Editing a nanobody against the toxin HicA

Target, the bacterial toxin HicA: MTEKILGQMRREPTNVRFSALLKVCTQYFGEPRRSGTSHAVFKTPWPGDPRVNIQNDNGKAKAYQVRQVLQAIEKLTESQHAR

Starting nanobody, numbered sequentially along its chain: QVQLQESGGGLVQTGGSLRLSCKASGRVFEDYTMAWSRQAPGKQREFVASIGALTRRTYYSGSVKGRFTVSRDNAKETVYLQMNDLKPEDSAVYYCAARDFIKRASYPGGYDYWGRGTQVTVSS

The two are predicted to dock like this:
Amino acid sequence: MTEKILGQMRREPTNVRFSALLKVCTQYFGEPRRSGTSHAVFKTPWPGDPRVNIQNDNGKAKAYQVRQVLQAIEKLTESQHAR
Amino acid sequence: QVQLQESGGGLVQTGGSLRLSCKASGRVFEDYTMAWSRQAPGKQREFVASIGALTRRTYYSGSVKGRFTVSRDNAKETVYLQMNDLKPEDSAVYYCAARDFIKRASYPGGYDYWGRGTQVTVSS
């Protein structure tokens, strides 16, 4: 469930599975623009940062990328709910 | 549950300034996007400003941009609205609102929790 994964990303960014992060990124940003077994790159509707790039580190996501993904999701949803 | 309590409203002359505060209690304040909305008599409630939980990005309505500043102090669990160059059109009840961006809001305007409001009246 995406809400539980997002909660884990917020509380324990060092303990997030790559497959879980990939699923979250796909839900919010669509199919990856480029992907392989060790990485995925997603398009964002803005130029520059935060970027949505994720890497597989022995089955886990990199913590700094987990934090970047959370910021990207917040940025994406802020424009939808600012009113 | 989160409870929100606004303060700092009052009567001020045109061109004057006020600072509103909204104290949150009950849950982890750091998780919430915080916002200000206002409602004048006979009008729909309208968005004023918001500040993100993680990004700290601020958004303003066109009518207040350049005059109002939203900020937050996570240690005090408080969000602020600095209102400068006030105009009679700014007279309204100002509401604080909160949402966790991970959880979807079901309210119009996208916020889960609302304060009771504080009256701001700008005289000529």
């Amino acid at each position: 469930m995406t809400e539980k994964i997002l909660g884990q990303m917020r509380r324990e960014p060092t303990n997030v599975r790559f497959s879980a992060l990939l699923k979250v990124c796909t839900q919010y940003f669509g199919e990856p623009r480029r992907s392989g077994t060790s990485h995925a790159v997603f398009k964002t509707p803005w130029p520059g940062d935060p970027r949505v790039n994720i890497q597989n580190d022995n089955g886990k996501a990199k913590a700094y990328q987990v934090r970047q993904v959370l910021q990207a999701i917040e940025k994406l949803t802020e424009s939808q709910h600012a009113r | 549950q989160v409870q929100l309590q606004e303060s700092g409203g009052g009567l001020v002359q045109t061109g004057g300034s006020l600072r509103l505060s909204c104290k949150a209690s009950g849950r982890v304040f750091e998780d919430y996007t915080m916002a200000w909305s206002r409602q004048a008599p006979g009008k729909q409630r309208e968005f004023v400003a918001s500040i993100g939980a993680l990004t700290r990005r601020t958004y303003y309505s066109g009518s207040v941009k350049g005059r109002f500043t939203v900020s937050r102090d996570n240690a005090k669990e408080t969000v602020y609205l600095q209102m400068n160059d006030l105009k009679p059109e700014d007279s309204a009840v100002y509401y604080c609102a909160a949402r966790d961006f991970i959880k979807r809001a079901s309210y119009p305007g996208g916020y889960d929790y609302w304060g009771r409001g504080t009256q701001v009246t700008v005289s000529s």

All structures and binding effects described here were computed, and would need confirming by experiment.

Trial 1. L54F, in CDR2, gave a poorer predicted binder than the starting sequence. Leu54 had rested against the target's Leu70 and Glu74, and phenylalanine also reached its Arg10. However, the binder's Asp31, Asp100 and Ile102 each lost an interaction with that arginine, suggesting that the ring crowded its neighbours.

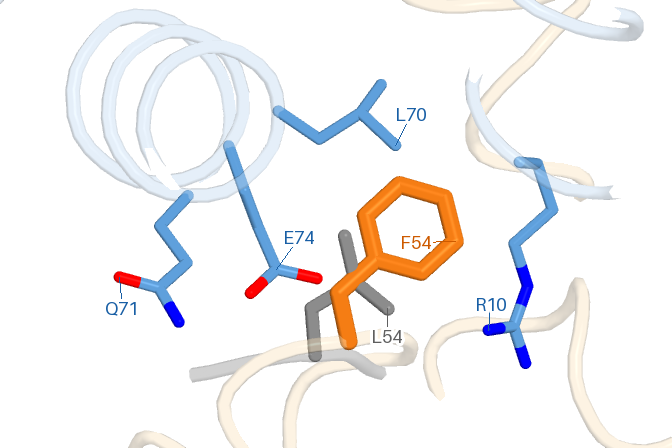
L54F, with the old side chain in gray, the new one in orange, and target Arg10, Leu70, Gln71 and Glu74 in blue. Each close-up shows one of several predicted models, with close polar atoms joined by dashes; the text goes by what most predictions agree on, which may be fewer bonds.

Trial 2. L54I+D100H+R104P+Y107P was expected to enhance affinity, and became the parent sequence. Ile54, still aliphatic but differently branched, added target Arg10 and Gln71 to leucine's contacts. In CDR3, His100 gave up a salt bridge to target Arg10, Pro104 settled against target Gln80, and position 107 still had no lasting partner. The binder's Glu30 also engaged target Arg10 and Arg11. No single edit could be credited.

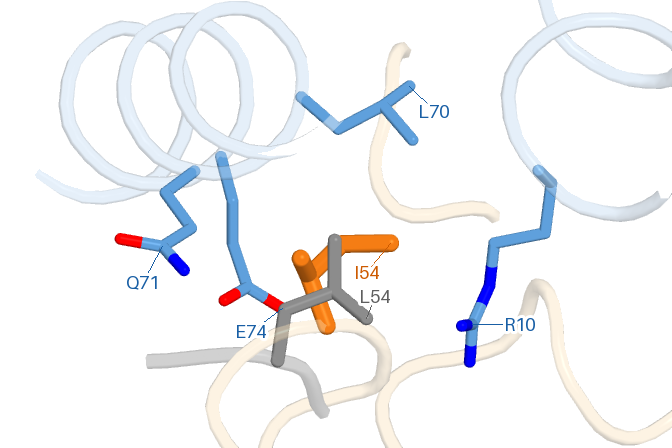
L54I beside target Arg10, Leu70, Gln71 and Glu74.

Trial 3. F101L made a far poorer predicted binder. In CDR3, Phe101 had lain across target Leu70, Ile73 and Glu74, with a backbone hydrogen bond to Thr77. The leucine variant could not be placed reliably, so this particular parent sequence may have depended on the ring covering that largely nonpolar patch.

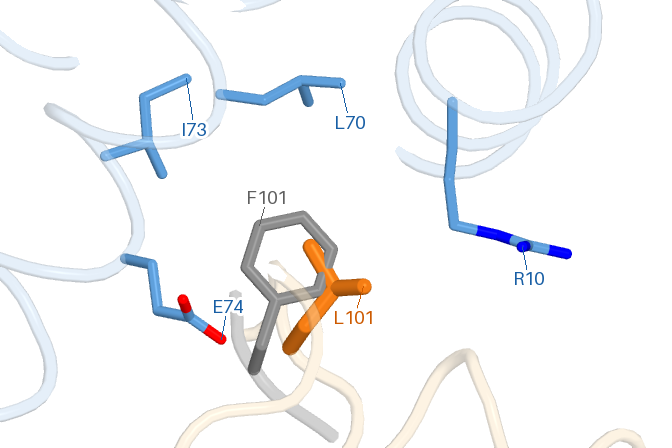
F101L with target Arg10, Leu70, Ile73 and Glu74.

Trial 4. S106D produced a better predicted binder and was kept. Ser106 in CDR3 had made no consistent contact, whereas aspartate sat against target Ser79 and hydrogen-bonded to it and to the backbone of Gln80. Its longer reach and two acceptor oxygens plausibly helped.

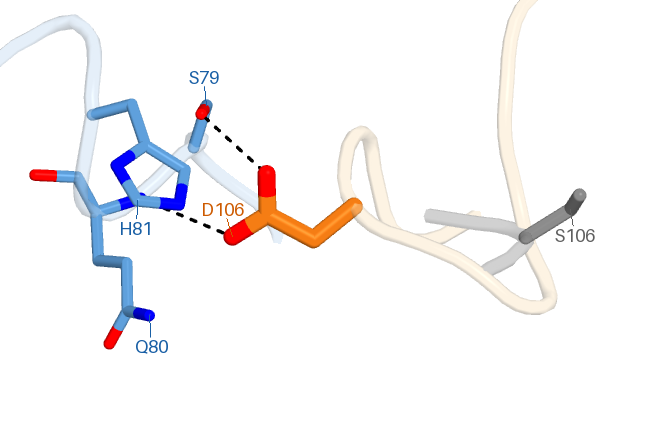
S106D near target Ser79, Gln80 and His81, with the old binder laid onto the new pose.

Trial 5. E30G was expected to reduce affinity sharply. Glycine preserved this CDR1 position's backbone hydrogen bond to target Arg10 but removed its salt bridge to Arg11. The binder's Asp31 lost its bridge to Arg11 too, and Ala53 and Ala105 each lost a backbone hydrogen bond. The acidic side chain apparently steadied a wider network.

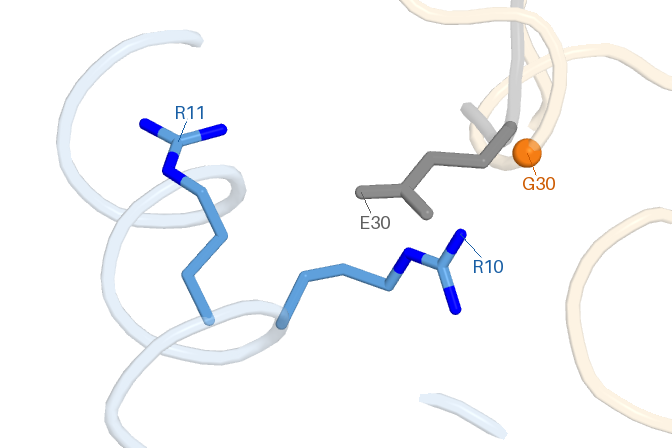
E30G beside target Arg10 and Arg11.

Trial 6. With R27H+A53S+R57F+H100K, the nanobody was a much poorer predicted binder. The backbone of its Ala53 had bonded to target Arg10 and Glu74, and its His100 had leaned on target Glu3, while both replaced arginines only grazed the surface. No dependable complex emerged, leaving the cause unresolved.

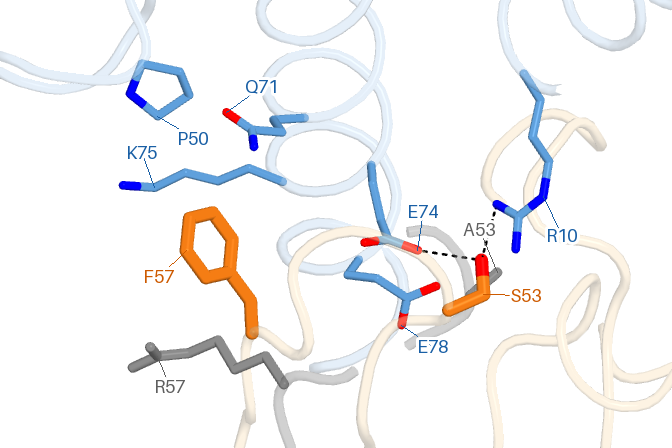
A53S+R57F with target residues including Arg10, Glu74, Lys75 and Glu78.

Trial 7. G110S yielded a poorer predicted binder. Neither residue at this CDR3 position touched the target consistently, so contacts did not explain the result. Glycine may have allowed a loop shape less accessible to serine.

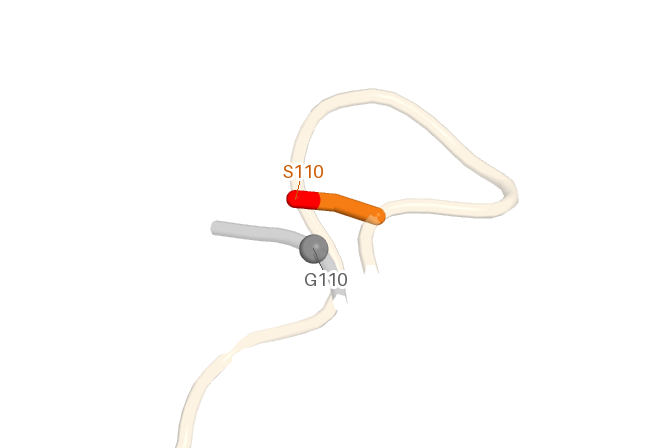
G110S, with no target residue near enough to draw.

Trial 8. D31Y+R57H+F101W+K103L was expected to reduce affinity greatly. It removed Asp31's salt bridges to target Arg10 and Arg11 and enlarged the ring at 101; the binder's Arg57 and Lys103 had made only marginal contact. Lost charge pairing or crowding could have been responsible, but the modelled complex was too uncertain to tell.

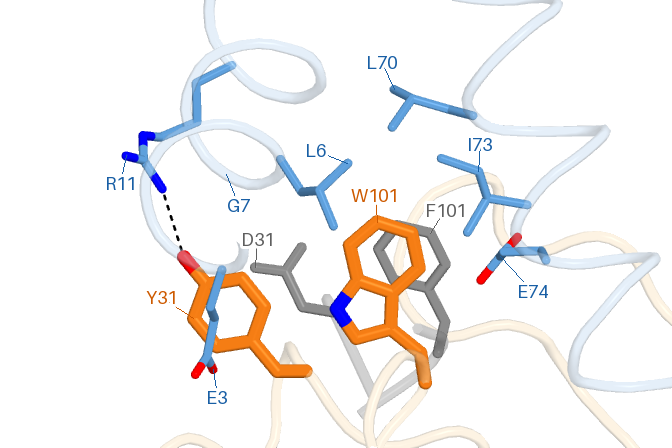
D31Y+F101W with target residues including Leu6, Arg11, Leu70 and Ile73.

Trial 9. G52F+R57Y+F101T+D106Y gave a far poorer predicted binder, with no trustworthy placement. Aromatic rings replaced Gly52 and Arg57, which had merely brushed target Glu74 and Glu78, respectively. The binder also lost Phe101's ring and the aspartate that had bonded to target Ser79 and Gln80. These effects could not be separated.

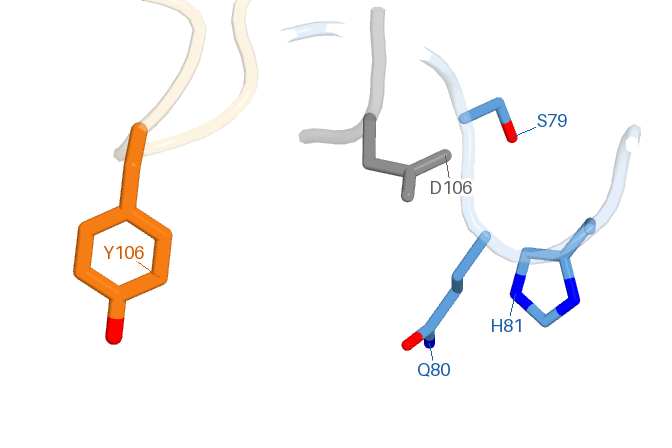
D106Y near target Ser79, Gln80 and His81, with the variant laid onto the earlier design's pose.

Trial 10. I102G was expected to enhance affinity, and joined the parent sequence. Isoleucine had touched target Leu6 and Ile73, whereas glycine made a backbone hydrogen bond to target Tyr28. Its CDR3 neighbours His100 and Phe101 took over the contact with Leu6. Removing the side chain probably let the loop fit more closely.

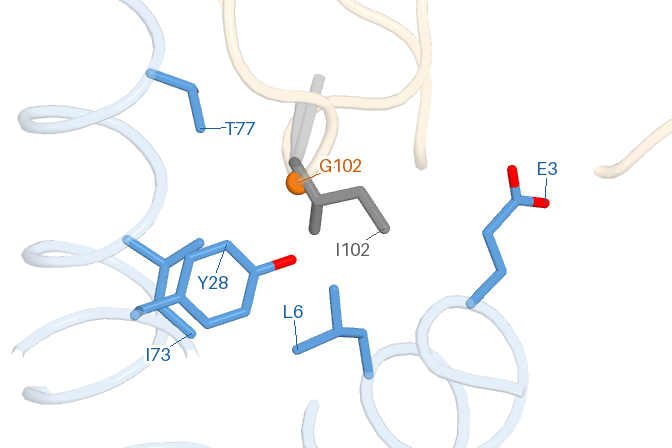
I102G among target Glu3, Leu6, Tyr28, Ile73 and Thr77.

Trial 11. T33Y+T55I+Y59K+G102N was a poorer predicted binder. Tyr33 gained a hydrogen bond to target Glu78, and Asn102 contacted target Leu6 and Tyr28. In CDR2, however, Ile55 lost threonine's side-chain hydrogen bond to target Glu74, and Lys59 lost tyrosine's hold on target Glu78 and Arg83. Those losses may have outweighed the gains.

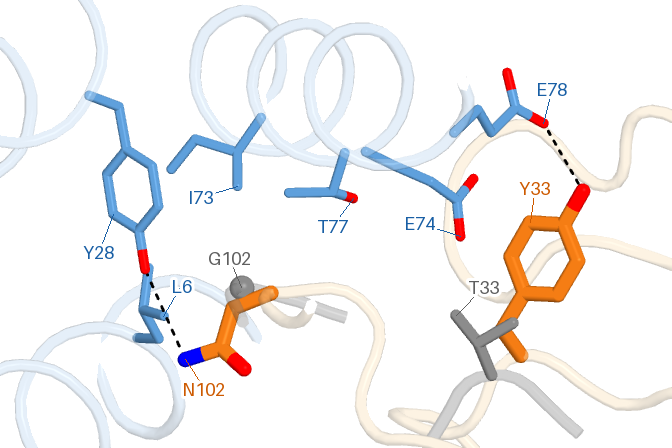
T33Y+G102N with target residues including Leu6, Tyr28, Glu74 and Glu78.

Trial 12. I54L+H100D+G102I+D106S, which restored four starting residues, was expected to reduce affinity substantially. Asp100 and Ile102 returned to target Arg10, and the binder shifted. Its Glu30 lost hold of Arg10, and its Arg27 lost a salt bridge to target Glu3, hinting that CDR3 had displaced CDR1. Asp106 had by then only skimmed target His81, so its role was unclear.

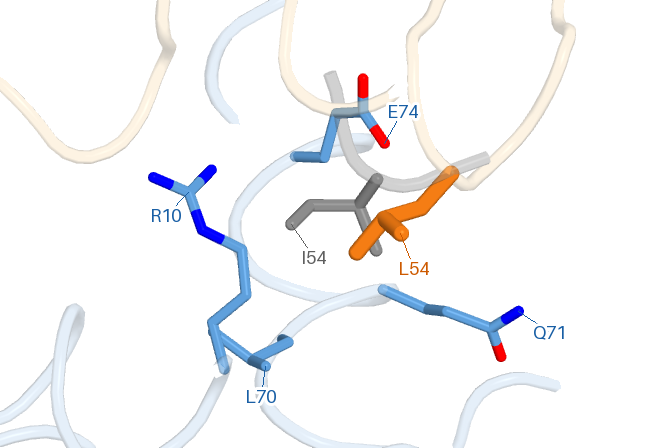
I54L with target Arg10, Leu70, Gln71 and Glu74.

Trial 13. I54L alone left predicted affinity about unchanged, and the parent sequence retained isoleucine. Leucine lost target Gln71 but kept Arg10, Leu70 and Glu74. Either aliphatic side chain seemed adequate here, so this edit by itself did not account for the previous decline.

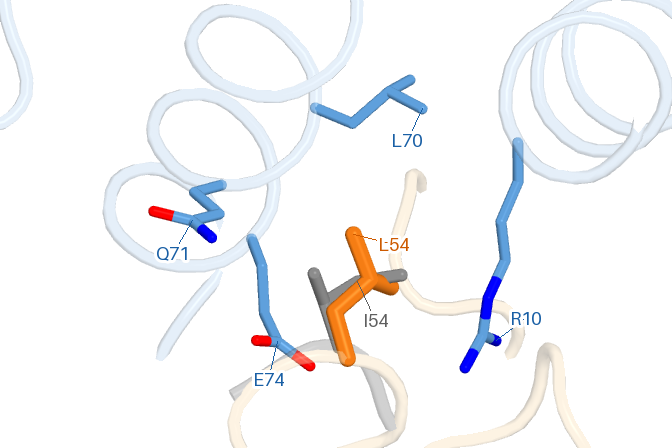
The single edit I54L beside target Arg10, Leu70, Gln71 and Glu74.

Trial 14. T55W+R56D+H100F+F101L made a much poorer predicted binder. Near target Glu74, it removed Thr55's hydrogen-bonding hydroxyl and introduced a potentially repulsive aspartate. It also replaced both CDR3 residues resting on target Leu6. Without a reliable complex, no one edit could be blamed.

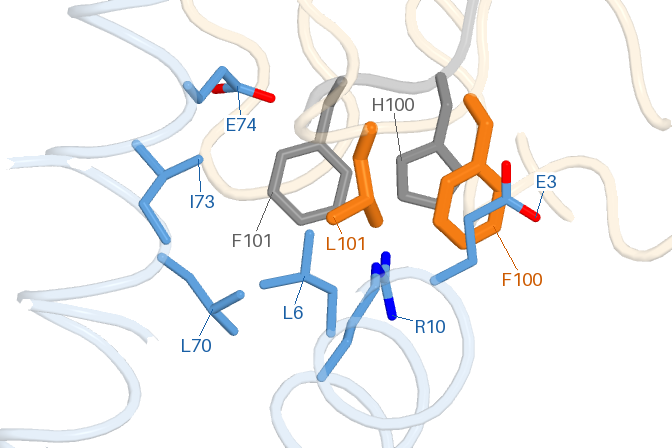
H100F+F101L with target residues including Glu3, Leu6, Leu70 and Ile73.

Trial 15. I54N was expected to reduce affinity. Asparagine hydrogen-bonded to target Arg10 and Glu74 but no longer covered Leu70 and Gln71. The binder's Arg27 and Glu30 lost salt bridges, although its Arg57 gained one. New polar bonds seemingly could not replace a snug nonpolar fit.

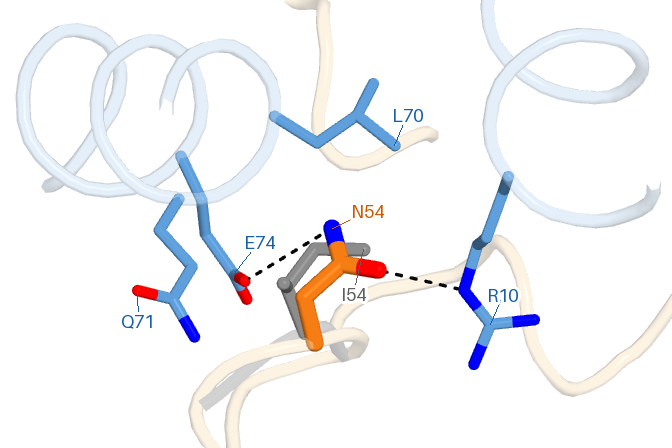
I54N beside target Arg10, Leu70, Gln71 and Glu74.

Trial 16. F101L, tried on the current parent sequence, gave a comparable predicted binder and was not adopted. Leucine kept the backbone hydrogen bond to target Thr77 but lost the ring's packing. Salt bridges to target Arg11 disappeared, while the binder's Glu30 and Arg99 formed new ones to target Arg10 and Glu78, respectively. Since trial 3, the parent sequence had acquired S106D+I102G, which apparently made the ring less necessary.

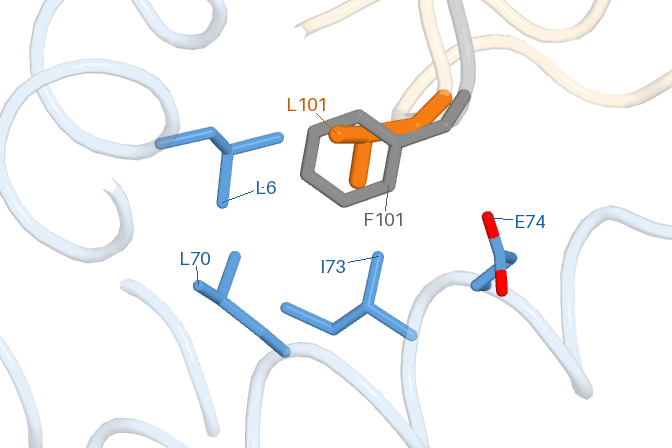
F101L with target Leu6, Leu70, Ile73 and Glu74.

The best design emerged in trial 10 and carried L54I+D100H+I102G+R104P+S106D+Y107P. It was a far better predicted binder than the starting nanobody.

Final sequence: QVQLQESGGGLVQTGGSLRLSCKASGRVFEDYTMAWSRQAPGKQREFVASIGAITRRTYYSGSVKGRFTVSRDNAKETVYLQMNDLKPEDSAVYYCAARHFGKPADPPGGYDYWGRGTQVTVSS

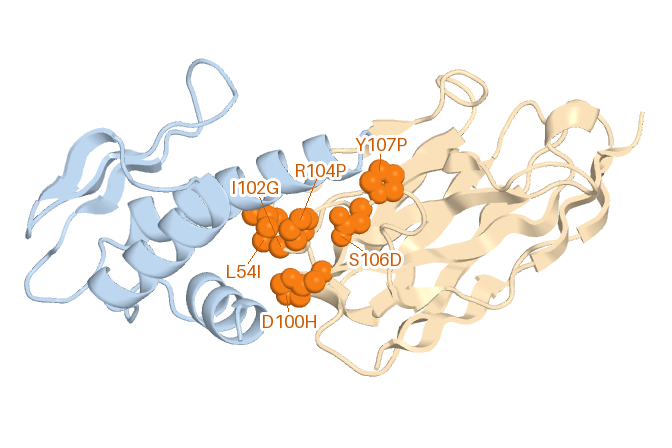
The final complex, with the target in pale blue, the binder in pale orange, and side chains that differ from the start as orange spheres.

Against HicA, the predictions favored acidic binder residues at 30 and 31, facing target Arg10 and Arg11, and isoleucine or leucine at 54, against target Leu70. In CDR3, they preferred glycine to isoleucine at 102, beside target Tyr28, and aspartate to serine at 106, although that aspartate's contacts did not persist. Phe101 covered target Leu6, Leu70 and Ile73 and was the safer choice, since leucine matched it in only one background. The favored design also used Thr55 and Tyr59 to hydrogen-bond to target Glu74 and Glu78, and His100 to contact target Glu3 and Leu6, but none of these was tested alone.

The predictions argued against glycine at 30, phenylalanine or asparagine at 54, serine at 110, and replacing Phe101 alongside several other residues. Added bulk or extra hydrogen bonds did not ensure higher predicted affinity when neighbouring contacts were lost.